The starting design was a helical minibinder of 79 residues, modelled against an SMI1/KNR4 family protein from Myxococcota.

Target sequence: MTPETIARLDELFASMPVLLGGARSREEVDDAQERVGVRFDPDYREFLVRYGGGIVGSLPILGVSRAEAMSKDEWSVVAVTARFRADGWTPTERWVVVSVDLAGNPVGVDSEGTVWISDHDAGEVRVVATTFEGFIVQLLDE

Starting binder: SMSLREFLKEVVPPKMLEAIEEAQRESPEFKEAVERVHREFLESGKFTFREPMKRMTQVIALLMKYFKKKAAEEGGAAQ

Modelled complex:
Amino acid sequence: MTPETIARLDELFASMPVLLGGARSREEVDDAQERVGVRFDPDYREFLVRYGGGIVGSLPILGVSRAEAMSKDEWSVVAVTARFRADGWTPTERWVVVSVDLAGNPVGVDSEGTVWISDHDAGEVRVVATTFEGFIVQLLDE
Amino acid sequence: SMSLREFLKEVVPPKMLEAIEEAQRESPEFKEAVERVHREFLESGKFTFREPMKRMTQVIALLMKYFKKKAAEEGGAAQ
């Protein structure tokens, strides 16, 4: 991520620590990536190492472990991705699910760094952002 | 049935719960919005995985909207 975006995230979490999950080791991130079974986008990996997980704008960004923003272990990035796949959300087989929207739809990042949403009720899969940083900037600009 | 406080403990962490309770005391509009989310959760009949996550996201969104409004009011008052 660019220094500008990192500075904005640092300021957000310094001003509202309740939103921050907490930094995680590269080893913990590598373990999560292996468990999910898809390559994590480098900017998402940087987010996890720096912040672990958190709330950006109005959305949770799911993390490597139970961040402060998430109350349960079952809401980790690994558990949530696995659960959406098990529940038949086929597009999530190629994603890491990094968030859920206000309707409970999964927001996923593919190995190319494209950010998608799967609206299972509408039968729609659409691009939300072309990069993970772009998605974060959208949330910061809300 | 699950109380409002029990619901909030289910969907948000303890530190965020404190912020939500303060916001409810300061803003009747926020209080009503959170009570609506609670009622909708109970009426859903679905209490695992997607439904709690959906309601967590909705409560977080309400809280962020409240903070943004509060910050704007304080900025305006400072001028």

The binder rested mainly on its fourth helix. Near the beginning of that helix, F49 and R50 met the target's helical residue F84 and its neighbours. In the middle, P52, M53 and M56 gathered around target W75, while K54, T57 and Q58 lay along the target stretch from D101 to G104. Farther on, I60, M64 and F67 reached target I55, L19 and M16, respectively. Binder residues between E10 and M16 added a second patch, largely against the target loop from E68 to K72. All the structures and outcomes here were computed rather than measured, with each effect judged at the predicted interface.

Each candidate was compared with the baseline, the best design up to that point. The first carried T48D, and its predicted affinity was higher. In the loop before helix 4, the threonine had only grazed target R83, and the aspartate sat near target D87, a like charge. Binder M64 gained contact with target I55 and G57, F49 traded target V80 for D87, and R50 lost hydrogen bonds to the target backbone. These contacts do not readily explain the gain. T48D was carried forward.

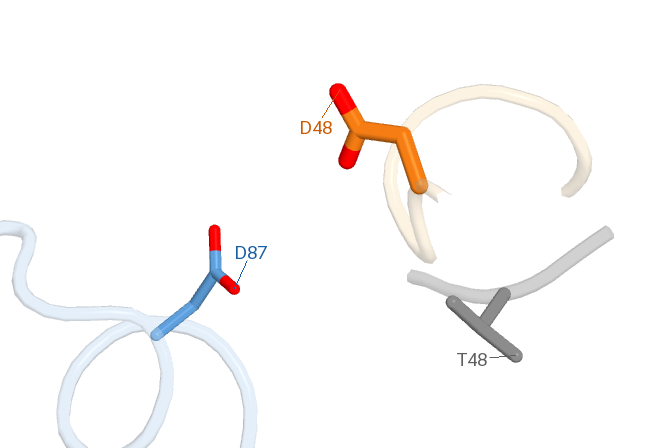
T48D near target D87, with the old binder laid onto the new pose, the old side chain in gray, the new one in orange and target residues in blue. The close-ups each come from a single predicted structure, whose polar contacts are dashed; some don't hold up in repeat predictions, and the text doesn't count them.

F49I/R50H/M56F lowered predicted affinity. All three edits fell in helix 4. F49 had covered target R83, F84 and D87, whereas isoleucine reached only R83. Histidine at 50 hydrogen-bonded to target D87 but gave up the arginine's contact with W89 and its salt bridge to D121. F56 kept target P60 and W75 and added M70. The shorter reach at 49 and 50 may have been costly, though no edit was isolated.

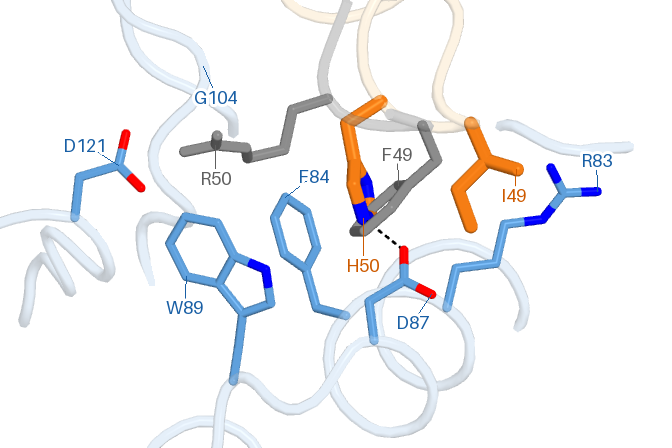
R50H and F49I among target R83, F84, D87, W89 and D121.

F67L was expected to hurt binding. Toward the far end of helix 4, the phenylalanine had touched target M16 and V18, and leucine held on to M16 alone. Both side chains are hydrophobic, so the smaller one probably just covered less of this greasy patch.

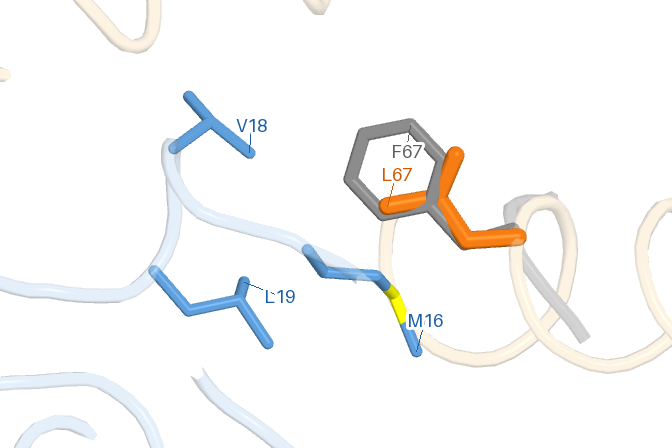
F67L beside target M16, V18 and L19.

With M64K, predicted affinity fell sharply. The methionine had nestled against target L19, I55 and G57. Lysine exchanged that packing for a hydrogen bond to the G57 backbone, and the pose shifted, with binder M16 leaving target I55. A charged tip seems a poor substitute for methionine on so nonpolar a surface.

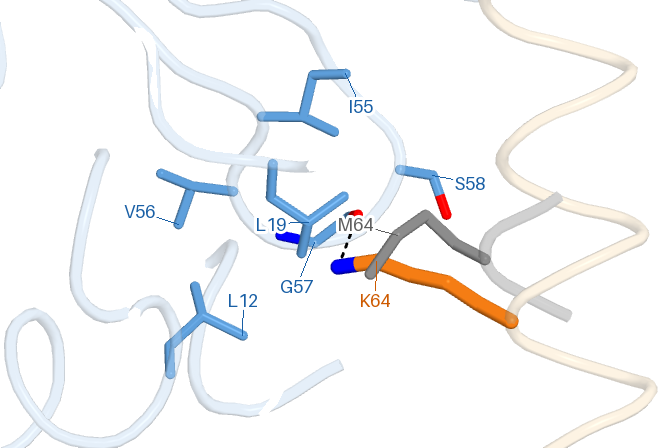
M64K with target L19, I55, G57 and S58.

The candidate E10Y/V12P/M64K also had much lower predicted affinity. In helix 1, tyrosine replaced a glutamate that had sat near the like charge of target E74, and it made contact with E74 and W75. Proline in the following loop also reached target W75. But K64 again gave up the methionine's packing, and binder T57 and Q58 lost their hydrogen bonds to the target backbone. Given its effect alone, M64K could account for the drop.

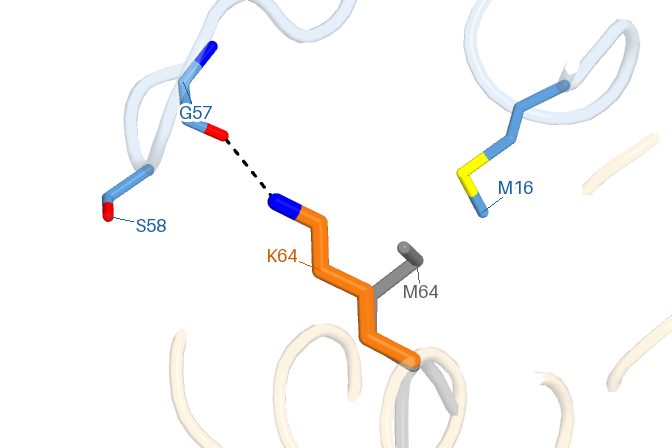
M64K near target M16, G57 and S58, with the old binder laid onto the new pose.

Predicted affinity was lower for M56I. In the middle of helix 4, methionine had spanned target P60 and W75, while isoleucine touched only W75. The shorter, branched side chain apparently could not bridge the two rings.

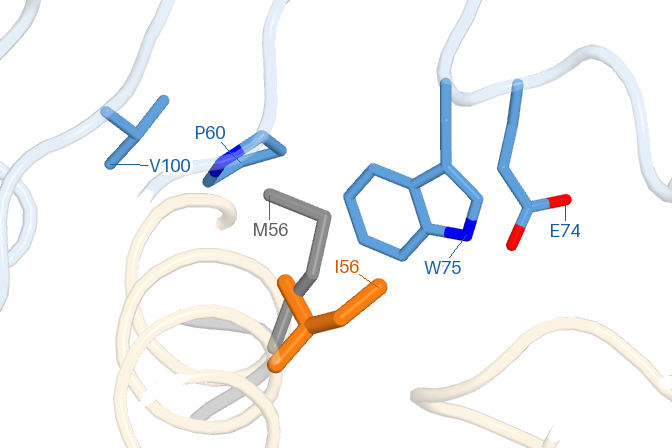
M56I with target P60 and W75.

One helical turn along, I60V was likewise expected to hurt. Isoleucine had contacted target I55 and P60, and valine, one carbon smaller, kept only I55. Like the previous candidate, this suggested that hydrophobic cover over target P60 was worth keeping.

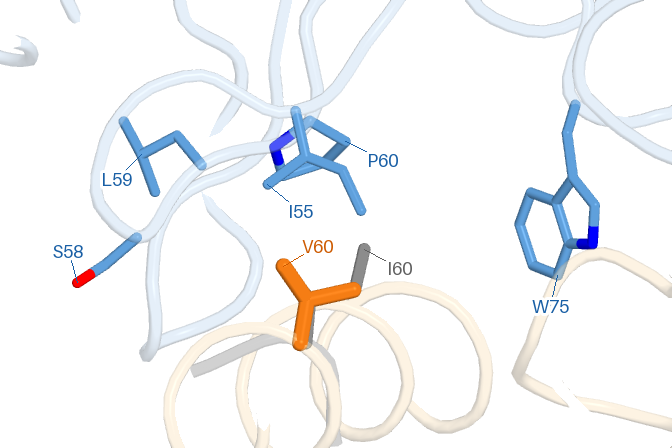
I60V with target I55 and P60.

P13D/E40D/F67L came out with lower predicted affinity. In the loop after helix 1, the proline had leaned on target M70, and the aspartate met A69 instead. Position 40, in helix 3, had no lasting contact with the target in either form. L67 again lost target V18, and binder M16 lost target I55. Since F67L was unfavorable alone, this says little about the two aspartates.

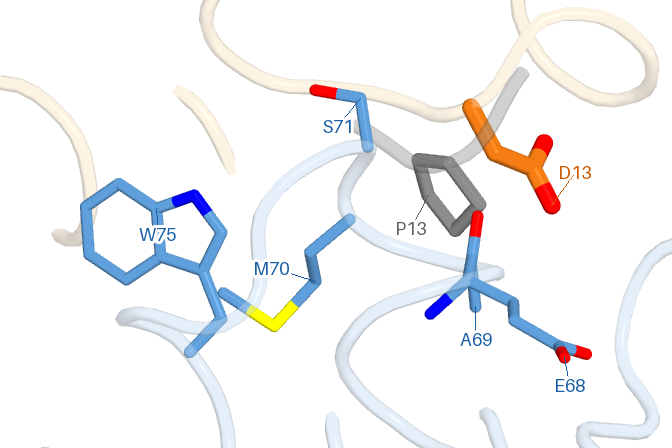
P13D beside the target loop from E68 to S71.

E10F left predicted affinity about the same. It removed the negative charge near target E74, and the backbone at position 10 formed a hydrogen bond with target W75. At the other end of the interface, binder K68 lost its hydrogen bond to the backbone of target E142. Either these changes offset each other or they mattered little, and the baseline kept its glutamate.

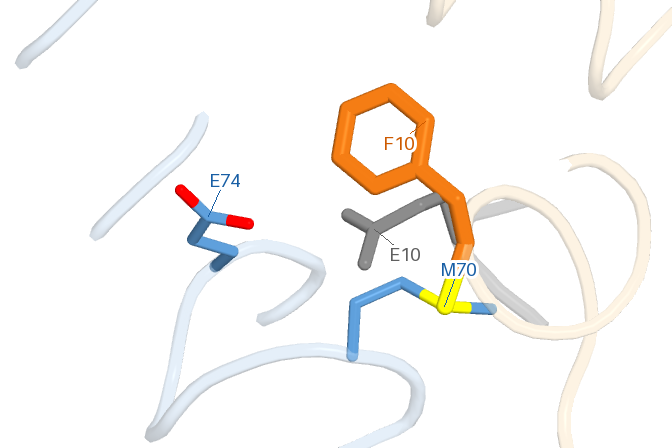
E10F near target M70 and E74.

K54F was expected to hurt considerably. The lysine, in helix 4, had lain along target A103 and G104. Phenylalanine kept both and added L102, yet binder R50 lost its salt bridge to target D121 and Q58 its hydrogen bond to the L102 backbone. The ring may have disturbed its polar neighbours, and the edit also removed a positive charge near an acidic part of the target.

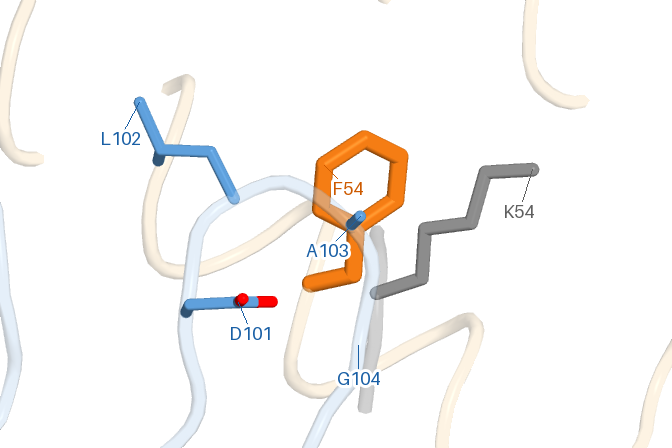
K54F against the target stretch from D101 to G104.

For P13G/A19V/P52I, predicted affinity was higher. Glycine at 13 gave up the proline's contact with target M70 and made a backbone-to-backbone hydrogen bond with A69, which fits with glycine having the amide hydrogen that proline lacks. In helix 2, alanine had just brushed target V18, and valine made no steady contact. In helix 4, isoleucine reached target W75, where the baseline's proline had no stable partner. Binder K9 also gained a backbone hydrogen bond to target K72, and D48 no longer sat close to target D87. No edit can be credited alone, and all three joined T48D in the new baseline.

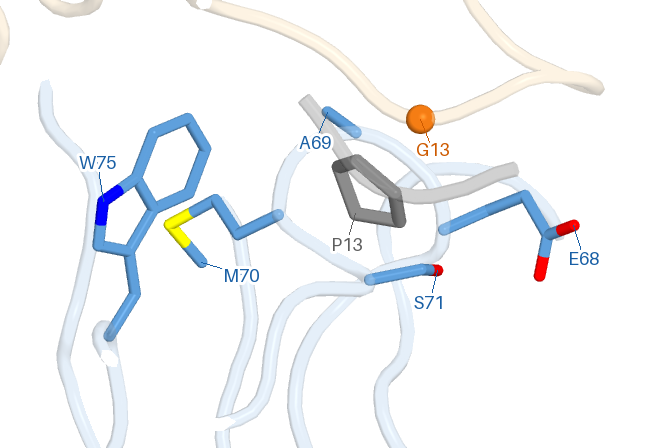
P13G beside target E68, A69, M70 and S71.

K54I brought a large fall in predicted affinity. Isoleucine touched target A103 and G104 just as lysine had, but binder T57 lost its hydrogen bond to the backbone of target V100 and its contact with D101. As with phenylalanine, nearby polar contacts suffered, suggesting that this site needs lysine's charge or its slender, flexible shape.

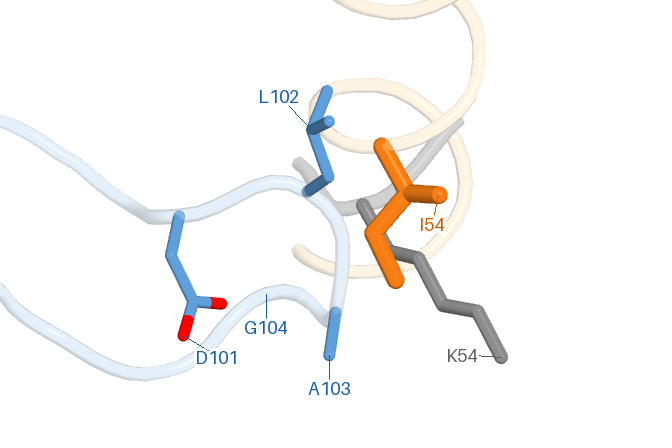
K54I with target D101, L102, A103 and G104.

F49M/I52M/A61P, all in helix 4, was expected to hurt badly. M49 kept target R83 and F84, traded V80 for W75 and made a backbone hydrogen bond with D87. M52 only skimmed target W75, against which isoleucine had rested. Position 61 was marginal to the interface before and after, but a proline in mid-helix breaks backbone hydrogen bonding. That might explain why binder R50 and T57 lost bonds to target G104 and V100, although the proline was not tried alone.

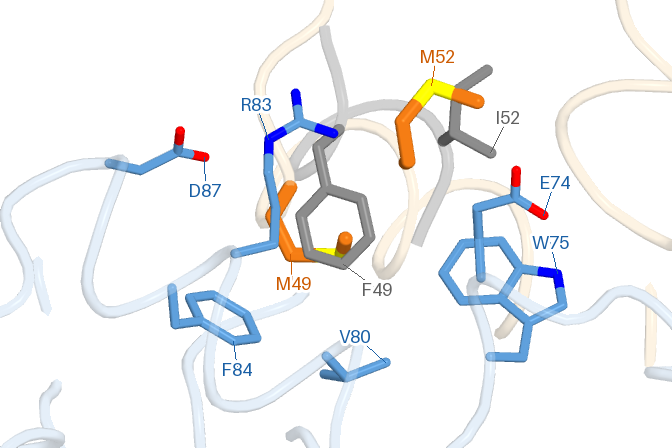
F49M and I52M near target W75, V80, R83, F84 and D87.

M53A made no appreciable difference to predicted affinity. The methionine had touched target W75, V80 and V100, and alanine still reached W75 and V100. Helix 4 apparently ran close enough to the target here for a methyl group to suffice. The baseline retained methionine.

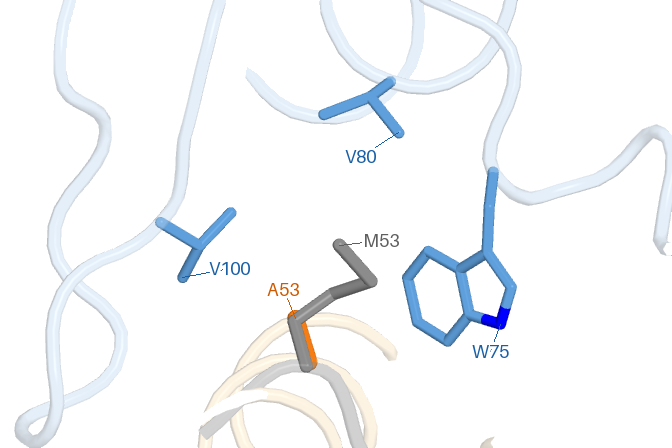
M53A with target W75, V80 and V100.

Predicted affinity was far lower with T57F. At the centre of helix 4, threonine had hydrogen-bonded to the backbone of target V100 while fitting against D101 and L102. Phenylalanine lost those interactions and lay instead against target L59, P60, S99 and V100, and binder M56 came away from P60. The new hydrophobic contact evidently did not make up for a small, well-placed hydroxyl group.

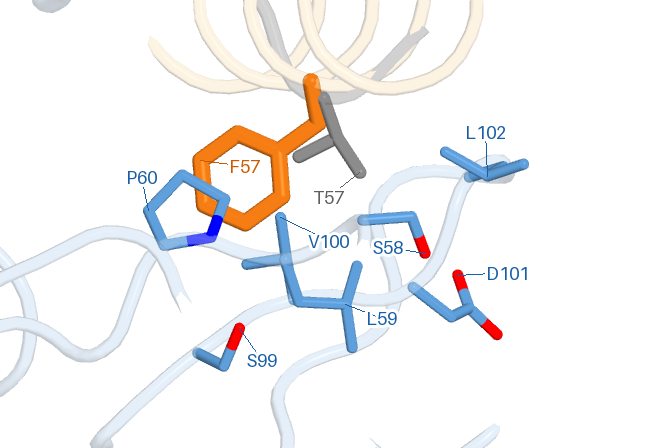
T57F among target L59, P60, S99, V100, D101 and L102.

V11N/R50H/M64Q was expected to hurt. At the end of helix 1, position 11 made only glancing contacts as either residue. R50 had touched target W89, hydrogen-bonded to A103, G104 and N105, and formed a salt bridge with D121. Histidine exchanged that network for contact with target F84 and a hydrogen bond to D87. Glutamine at 64 kept target G57 but lost L19, I55 and S58. Either of these last two edits could have been responsible.

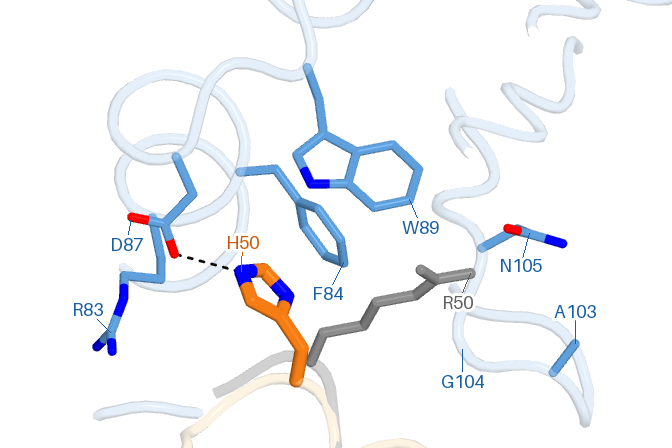
R50H with target F84, D87, W89, A103, G104 and N105.

E10F/F49N/F67Y lowered predicted affinity substantially. In this baseline, E10 had a salt bridge and a backbone hydrogen bond with target K72, and phenylalanine kept neither. N49 touched target W75 and R83 but left V80 and F84, while Y67 kept the contact with target M16. Binder T57 also lost its bond to target V100. The loss of aromatic packing at 49 is a plausible cause, but E10F had been neutral only in an earlier baseline and cannot be excluded, nor can F67Y.

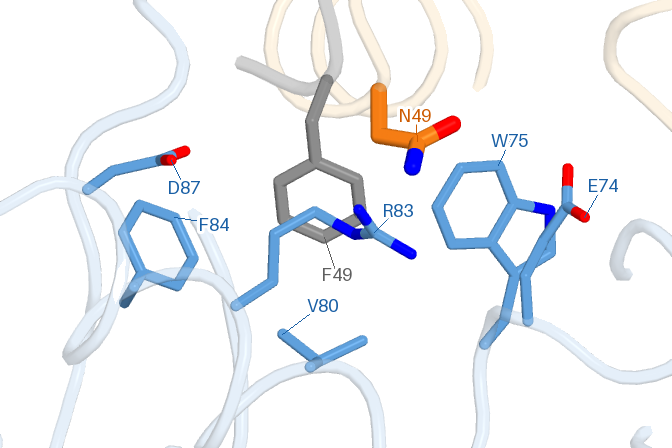
F49N with target W75, V80, R83 and F84.

A steep drop in predicted affinity followed K9R/I52L/Q58D. Arginine in helix 1 preserved the backbone hydrogen bond to target K72. Leucine at 52 did not hold target W75 as isoleucine had, and the shorter aspartate at 58 lost the glutamine's hydrogen bond to the backbone of target L102. Aspartate is a poor partner for a backbone carbonyl, which may have contributed. Binder R50 also lost its bonds to target A103 and G104.

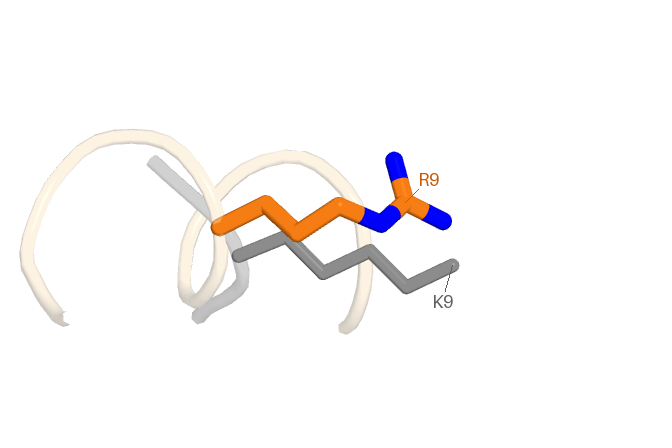
K9R, with no target residue close enough to be drawn.

K54H/M56L/M64N was expected to hurt greatly. H54 kept target A103 and hydrogen-bonded to the L102 backbone, but lost G104. L56 left target P60 and W75 for M70. N64 hydrogen-bonded to target S58 but no longer covered L19 or I55. Other substitutions had been unfavorable alone at each of these helix 4 positions, so the cost may have been shared.

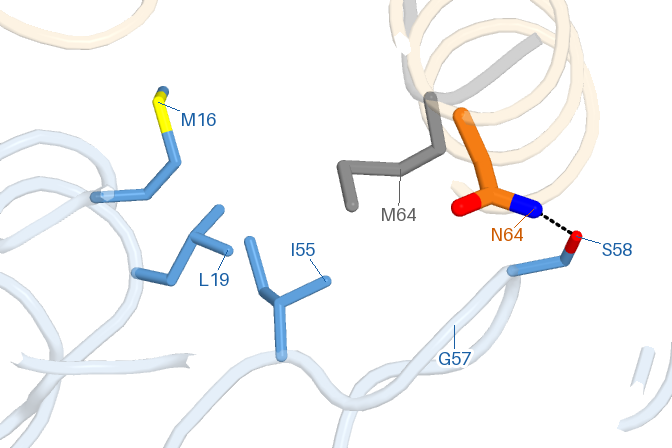
M64N with target L19, I55, G57 and S58.

The best design overall was therefore P13G/A19V/T48D/P52I. Its interface was modelled with confidence, and its predicted affinity was much higher than that of the start.

Final binder: SMSLREFLKEVVGPKMLEVIEEAQRESPEFKEAVERVHREFLESGKFDFREIMKRMTQVIALLMKYFKKKAAEEGGAAQ

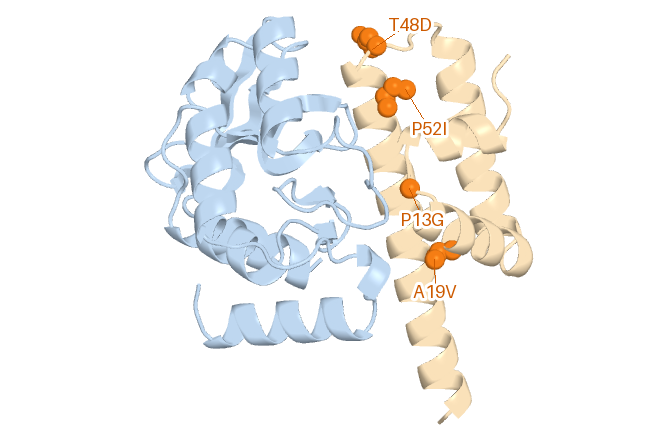
The whole final complex, with the target in pale blue, the binder in pale orange and the side chains that differ from the start as orange spheres.

For this target, the predictions favor a helix that lays hydrophobic side chains along one side of the interface. Binder M56 and I60 covered target P60, W75 and I55, M64 covered target L19 and I55, and F67 met target M16. Shortening the side chain at 56, 60 or 67, or putting a charge at 64, was expected to hurt, whereas position 53 tolerated alanine. On the evidence of combined edits only, the predictions also lean toward phenylalanine at 49 for target V80, R83 and F84, isoleucine at 52 for target W75, and no proline in mid-helix.

Along the target stretch from V100 to N105, the predictions favor polar side chains that fit against the backbone. The clearest cases were lysine at 54 and the small hydrogen-bonding threonine at 57, where bulky hydrophobic replacements are to be avoided. Less directly, they support arginine at 50, long enough to reach target D121, and glutamine at 58 for the backbone of target L102. At the edge of the site, the favored design met target A69 and K72 through backbone hydrogen bonds, with glycine at 13. It also carried aspartate at 48, a predicted benefit that the contacts left unexplained.